User: The target is a bacterial STAS/SEC14 domain-containing protein, and the binder is a nanobody.

Target: MQGSVWVELSGGIVIARFRGEPTEALLRETQERVLVLLQDTTRRKVLYDALEMEPPSVELTLIQQQLSEEIHKIGVKVALLVPNSRLAYLSRLAFGAGNYRVFYNDLGEAIAWLMAD

Starting nanobody: QLQLVETGGGLVKPGGSLRLSCVVSGFTLSKKAMAWVRQAPGKELEWVSTIITSSGTTYYEDSVRGRFTISTDNAKNTLYLQMSSLKPEDTAVYYCARVTGFSPNSVRVSDPWGQGTQVTVSS

The two are predicted to dock like this:
Amino acid sequence: MQGSVWVELSGGIVIARFRGEPTEALLRETQERVLVLLQDTTRRKVLYDALEMEPPSVELTLIQQQLSEEIHKIGVKVALLVPNSRLAYLSRLAFGAGNYRVFYNDLGEAIAWLMAD
Amino acid sequence: QLQLVETGGGLVKPGGSLRLSCVVSGFTLSKKAMAWVRQAPGKELEWVSTIITSSGTTYYEDSVRGRFTISTDNAKNTLYLQMSSLKPEDTAVYYCARVTGFSPNSVRVSDPWGQGTQVTVSS
């Protein structure tokens, strides 16, 4: 399945929902959309929903790691919603320098953690 | 108070051109994601185009790509839609709106709404 992403601001949280196979272009477009919507809130909270995402290559994961440094530098709290341990591992590689936590199939817990200051 | 005022619509023949304007007050356009959407009679709202105003990155619905151009003039706090090669299926009321969610091919927008501007493409 070709990759796509939906990015929205909801309840003070920026949510990026991935589907299908990611590409470098998709990751860079997602970053720009997350950053612009973060300017419409003071909460600095992002949820990356990867439940329907096909696993990226290690090369793409390292690209996301570089992009994630910008998110980390501005003090954003990040939740990563993943379907399995493979995506959890890749997410930790991509976001490991920042304020993040990985959640398995539990949107409610991810949101509760993000809303906890 | 936030306001969006759309102008520039009208009656044109197929193949014609129009430029729509959206004057924004109550917020600064320059660091927003903004969209044009449209509604034909009896139909649901359709997304037309989105711009990230700080970078100039644009997105277009497939049927308008190559024919419509979204742009901004941040000094005038104004969003534009330049429409060319107009077709009868472009007939609709056109609205500008703030974006709260988007992908390259879809959008979610937020209140407030303007009154819109009517575009009619007919022989």

Where do they meet?

Expert: The modelled site combines a target strand, Val5 to Leu9, with a helical face running from Glu29 to Asp40. The nanobody's CDR3 pairs with the strand and reaches the helix, which CDR1 and CDR2 also contact. Numbering is sequential along each chain. All structures and binding effects here are computed, and only experiments could confirm them.

User: What about mutating the nanobody's lysine 32 to asparagine and arginine 108 to threonine?

Expert: Lys32 forms a salt bridge with target Asp40. Arg108 forms another with target Glu8 and also contacts Trp6 and Leu9. The mutant is predicted to bind worse. It has no reliable pose, plausibly because both charge pairs disappear.

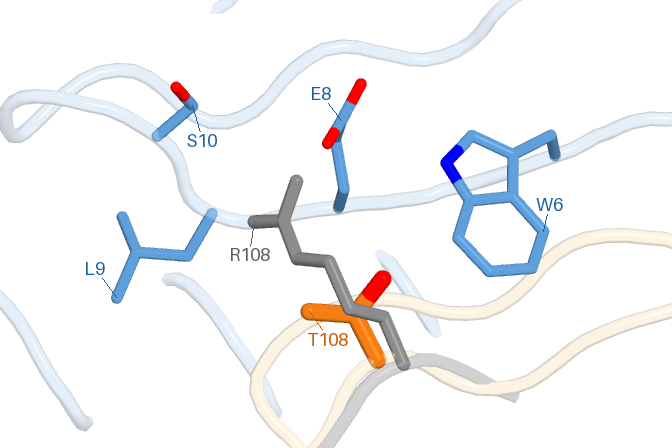
Arginine 108 to threonine, overlaid on the earlier pose near target Trp6 and Glu8, with the old side chain gray, the new orange and the target blue. In every panel, a dashed line is a polar contact in that particular model; the text counts only contacts that most of the models share.

User: And threonine 57 to arginine, phenylalanine 102 to isoleucine and proline 104 to asparagine?

Expert: Thr57 hydrogen-bonds to target Glu32, Phe102 rests against target Arg33, Val36 and Leu37, and Pro104 grazes the helix. This mutant is a far better predicted binder and becomes the working design.

Arg57 forms salt bridges with target Glu29 and Glu32. Ile102 packs only against target Arg33 but keeps the backbone bond to Val7. Binder Asn104 and Tyr59 gain hydrogen bonds to that arginine, and binder Ile52 shifts onto it. Charge matching and a better-surrounded arginine probably help, though no mutation is isolated.

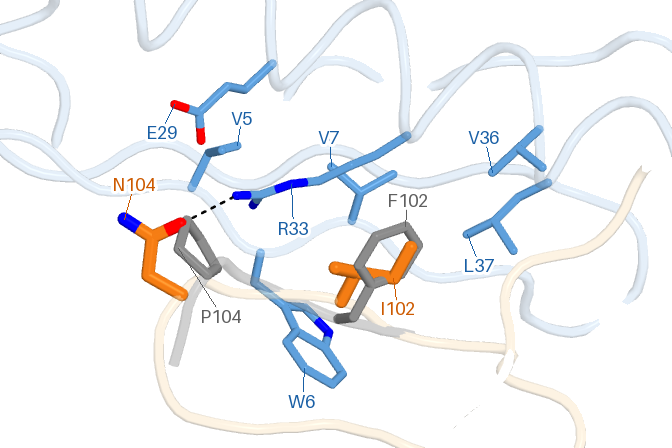
Phenylalanine 102 to isoleucine and proline 104 to asparagine, near target Val7 and Arg33.

User: Alanine 33 to serine, serine 55 to asparagine and tyrosine 59 to leucine?

Expert: Ala33 brushes target Val36, Ser55 hydrogen-bonds to target Glu32, and Tyr59 to target Glu29 and Arg33. The combination is predicted to be very harmful. No dependable pose emerges, perhaps because leucine cannot replace tyrosine's hydrogen bonds.

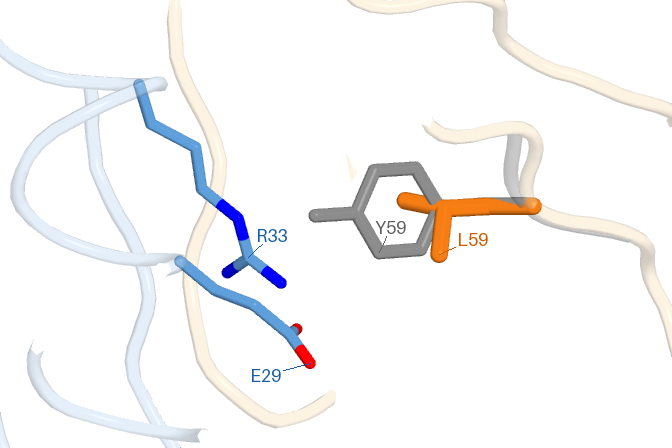
Tyrosine 59 to leucine, overlaid near target Glu29 and Arg33.

User: How about arginine 57 to threonine, tyrosine 59 to phenylalanine and serine 103 to arginine?

Expert: Arg57 and Tyr59 hold the helix's charged residues, while Ser103 lies against target Trp6. Predicted binding is much worse. Placement is uncertain, but losing both a charge and a hydroxyl could leave target Glu29 unpartnered.

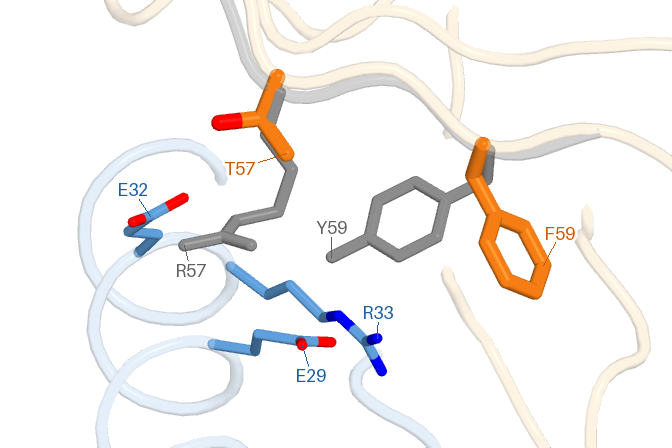
Tyrosine 59 to phenylalanine and arginine 57 to threonine, overlaid near target Glu29, Glu32 and Arg33.

User: Alanine 33 to tyrosine, threonine 100 to asparagine and serine 106 to methionine?

Expert: Thr100 pairs backbone to backbone with target Leu9; the others make only glancing contact. This is a far poorer predicted binder, without a trustworthy pose. Larger side chains might disturb the strand pairing.

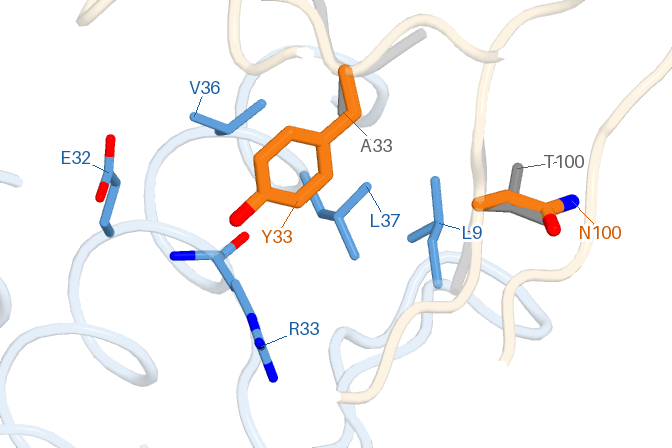
Threonine 100 to asparagine and alanine 33 to tyrosine, near target Leu9 and Val36.

User: What follows from serine 55 to glycine, arginine 57 to asparagine and valine 107 to threonine?

Expert: Ser55 and Arg57 share target Glu32, and Val107 skims target Trp6. The mutant is predicted to bind worse. Gly55's backbone and Asn57 still hydrogen-bond to that glutamate, and Thr107 stays peripheral. Losing Arg57's two salt bridges probably outweighs a new one between binder Arg98 and target Asp40.

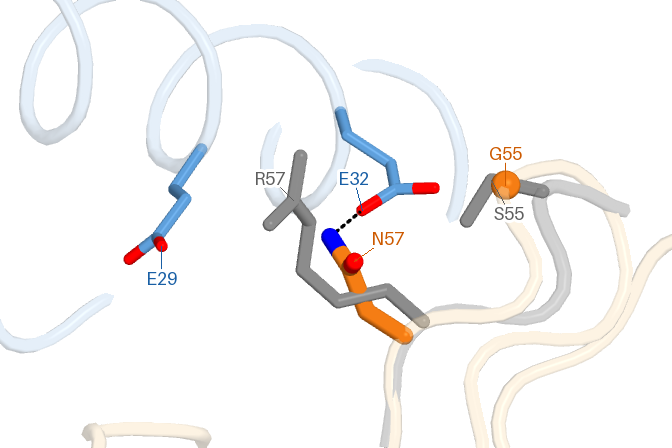
Arginine 57 to asparagine and serine 55 to glycine, near target Glu29 and Glu32.

User: Lysine 32 to histidine with serine 54 to tryptophan?

Expert: Lys32 pairs with target Asp40, and Ser54 just reaches target Val36. Together the mutations are predicted to be very harmful. The pose is unresolved; mostly neutral histidine may lose the salt bridge, and tryptophan may crowd the helix.

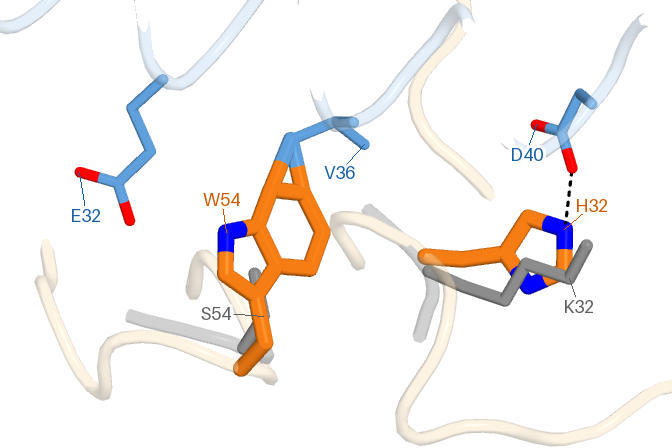
Lysine 32 to histidine and serine 54 to tryptophan, near target Val36 and Asp40.

User: Serine 54 to threonine, isoleucine 102 to phenylalanine and asparagine 104 to glycine?

Expert: Ser54 grazes target Val36, while Ile102 and Asn104 engage target Arg33. Predicted binding is far worse, with no convincing placement. Glycine removes a hydrogen-bonding side chain and might loosen CDR3.

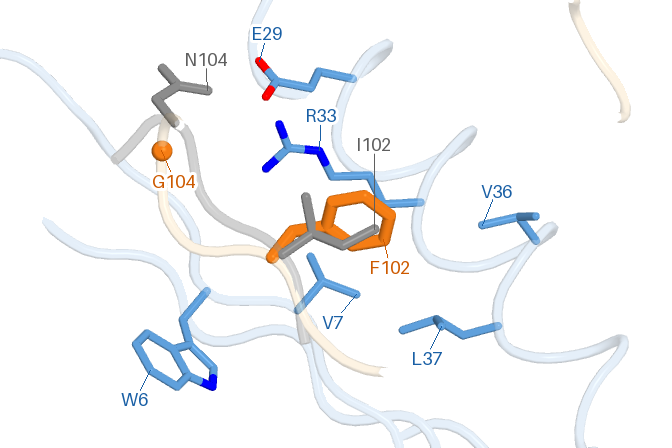
Isoleucine 102 to phenylalanine and asparagine 104 to glycine, near target Val7 and Arg33.

User: And serine 54 to arginine with tyrosine 59 to phenylalanine?

Expert: Ser54 has little contact, whereas Tyr59 bonds to target Glu29 and Arg33. The mutant is a much poorer predicted binder and cannot be placed reliably. Either the missing hydroxyl or arginine's bulk could be responsible.

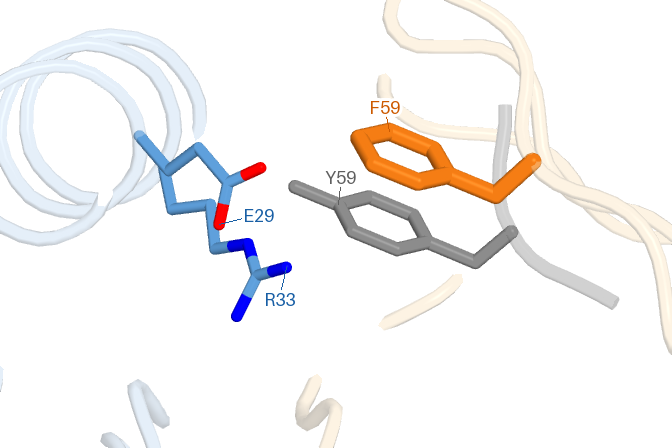
Tyrosine 59 to phenylalanine, near target Glu29 and Arg33.

User: Alanine 33 to serine, tyrosine 59 to valine and serine 103 to tryptophan?

Expert: Ala33 and Tyr59 face the helix, and Ser103 meets target Trp6. This set is predicted to bind far worse. Its contacts are uncertain, but every Tyr59 replacement so far accompanies a large loss, suggesting that tyrosine matters.

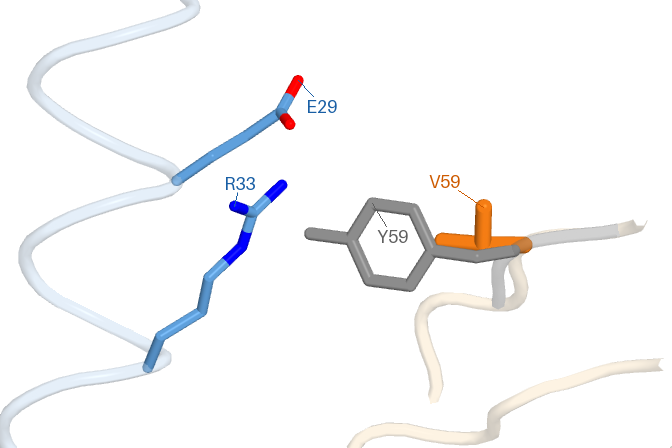
Tyrosine 59 to valine, overlaid near target Glu29 and Arg33.

User: What about lysine 31 to arginine and lysine 32 to tyrosine?

Expert: Lys31 brushes target Val36 and Gln39, beside Lys32's bridge to target Asp40. The pair is predicted to be very harmful. No clear pose results, plausibly because tyrosine cannot balance the aspartate's charge.

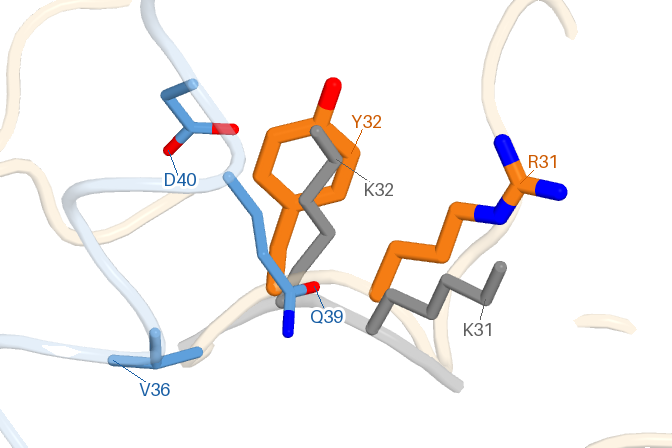
Lysine 32 to tyrosine and lysine 31 to arginine, overlaid near target Gln39 and Asp40.

User: Isoleucine 102 to glutamine, serine 103 to threonine and arginine 108 to isoleucine?

Expert: Their target partners include Arg33, Trp6 and Glu8, respectively. Predicted binding is much worse. The arrangement is uncertain, though losing the salt bridge to the strand may contribute.

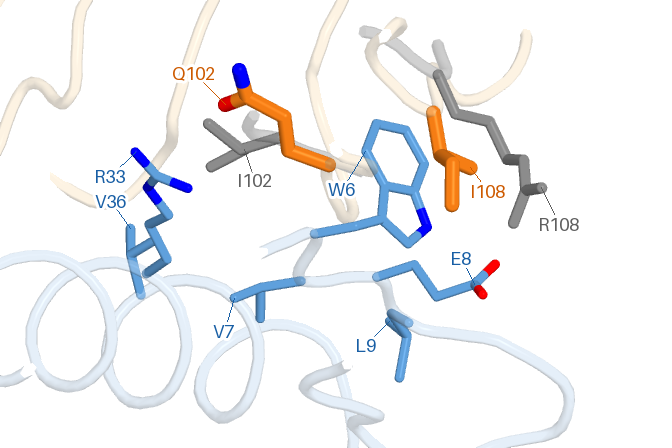
Arginine 108 to isoleucine and isoleucine 102 to glutamine, overlaid near target Trp6, Glu8 and Arg33.

User: Threonine 100 to arginine with serine 106 to isoleucine?

Expert: Thr100 bonds to target Leu9's backbone, and Ser106 skims target Trp6. This is a far poorer predicted binder, lacking a credible pose. Threonine favors extended backbones, so replacing it might weaken strand pairing.

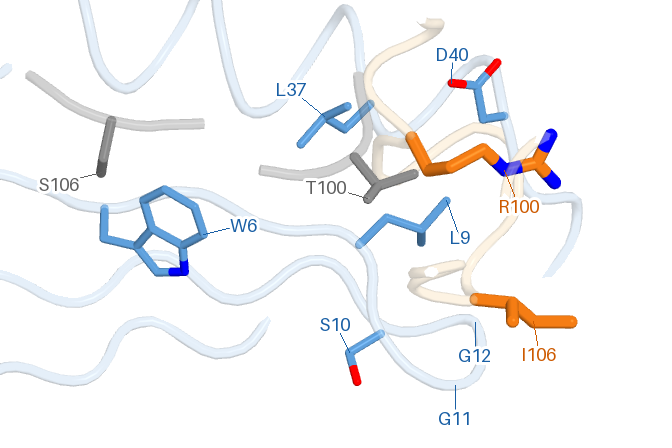
Threonine 100 to arginine and serine 106 to isoleucine, overlaid near target Trp6 and Leu9.

User: How about lysine 31 to arginine with isoleucine 102 to phenylalanine?

Expert: Lys31 lightly touches target Val36 and Gln39, and Ile102 leans on target Arg33. The mutant is predicted to bind better and becomes the working design. Arg31 settles against target Gln39, while Phe102 covers target Arg33, Val36 and Leu37. Broader packing may explain the gain, although binder Ile52 stops packing against target Arg33.

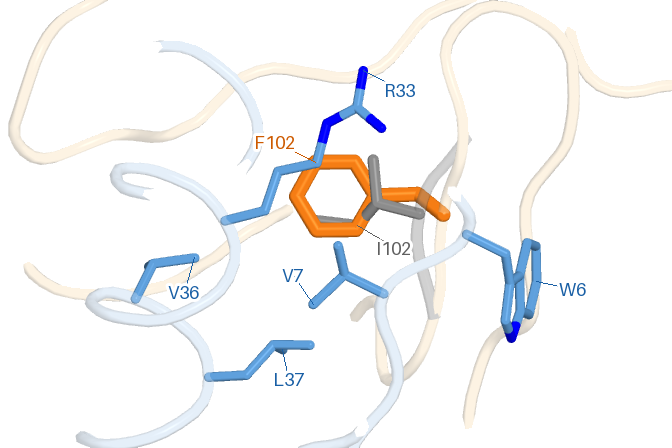
Isoleucine 102 to phenylalanine, near target Arg33, Val36 and Leu37.

User: Arginine 31 to threonine and serine 103 to histidine?

Expert: Arg31 rests on target Gln39, and Ser103 on target Trp6. The pair is predicted to be harmful. His103 adds a hydrogen bond to target Glu8, but Thr31 scarcely reaches the helix, and binder Arg108 loses its packing against the strand. Those losses may outweigh the new bond.

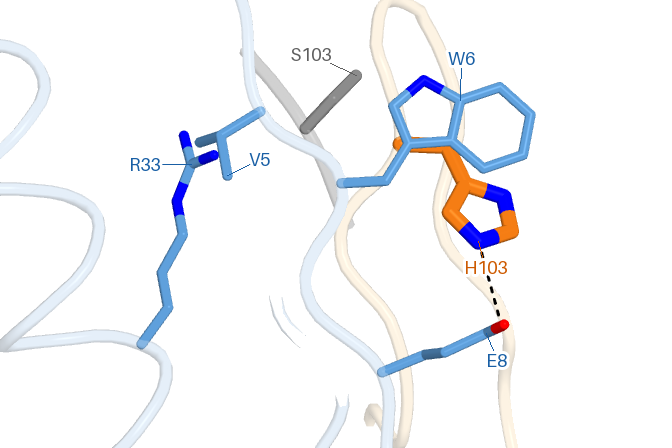
Serine 103 to histidine, near target Trp6 and Glu8.

User: And phenylalanine 102 to isoleucine with valine 107 to alanine?

Expert: Phe102 covers target Arg33, Val36 and Leu37, while Val107 grazes target Trp6. This is a better predicted binder and the new working design. Ile102 covers less and Ala107 remains peripheral, but binder Ile52 regains target Arg33, and binder Tyr59 bonds to target Glu29. CDR2 may fit better, though the contacts do not fully explain why opposite swaps at 102 both accompany gains.

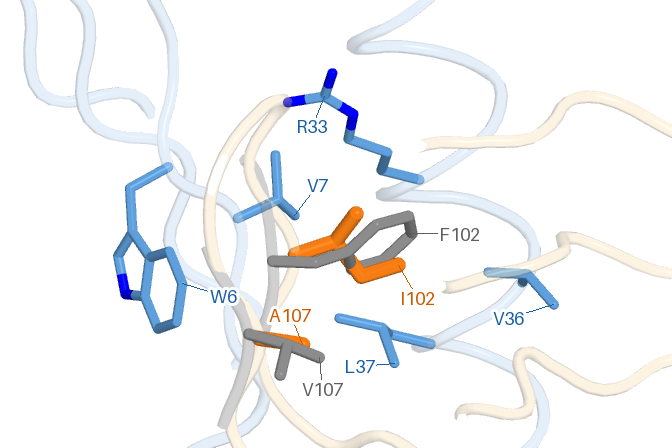
Phenylalanine 102 to isoleucine and valine 107 to alanine, near target Trp6 and Arg33.

User: Isoleucine 52 to asparagine and isoleucine 102 to aspartate?

Expert: Both isoleucines lie against target Arg33, and Ile52 also meets target Val36. The mutant is predicted to bind far worse. It has no reliable pose, possibly because burying polar groups in place of hydrocarbon is costly.

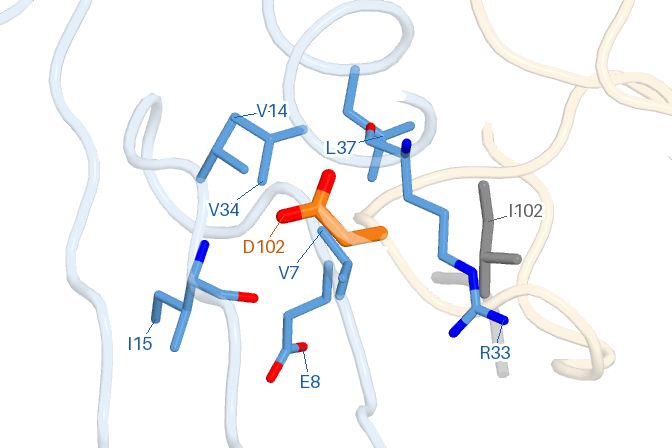
Isoleucine 102 to aspartate, overlaid near target Val7, Arg33 and Leu37.

User: Which design is best overall, and what does this target want?

Expert: The best predicted binder is: QLQLVETGGGLVKPGGSLRLSCVVSGFTLSRKAMAWVRQAPGKELEWVSTIITSSGRTYYEDSVRGRFTISTDNAKNTLYLQMSSLKPEDTAVYYCARVTGISNNSARVSDPWGQGTQVTVSS

It carries lysine 31 to arginine, threonine 57 to arginine, phenylalanine 102 to isoleucine, proline 104 to asparagine and valine 107 to alanine. It is predicted to bind far better than the start, with moderate confidence in the interface.

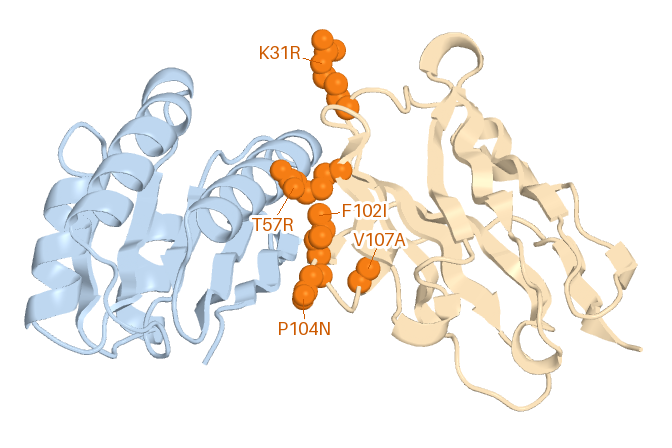
The final complex, with the target pale blue, the nanobody pale orange and mutated side chains as orange spheres.

Because the mutations come in groups, individual preferences are inferences. The predictions favor positive binder residues facing target acids: Lys32 at Asp40, Arg57 at Glu29 and Glu32, and Arg108 at Glu8. Along the helix, they favor hydrogen bonds from binder Ser55 and Tyr59, a long side chain at 31, hydrophobic Ile52, and isoleucine or phenylalanine at 102. Along the strand, they favor backbone pairing through binder positions 100 and 102, with small Ser103 against target Trp6. They disfavor removing those charges or the tyrosine hydroxyl, making binder positions 52 and 102 polar, and adding bulk at 33, 54, 100, 103 or 106.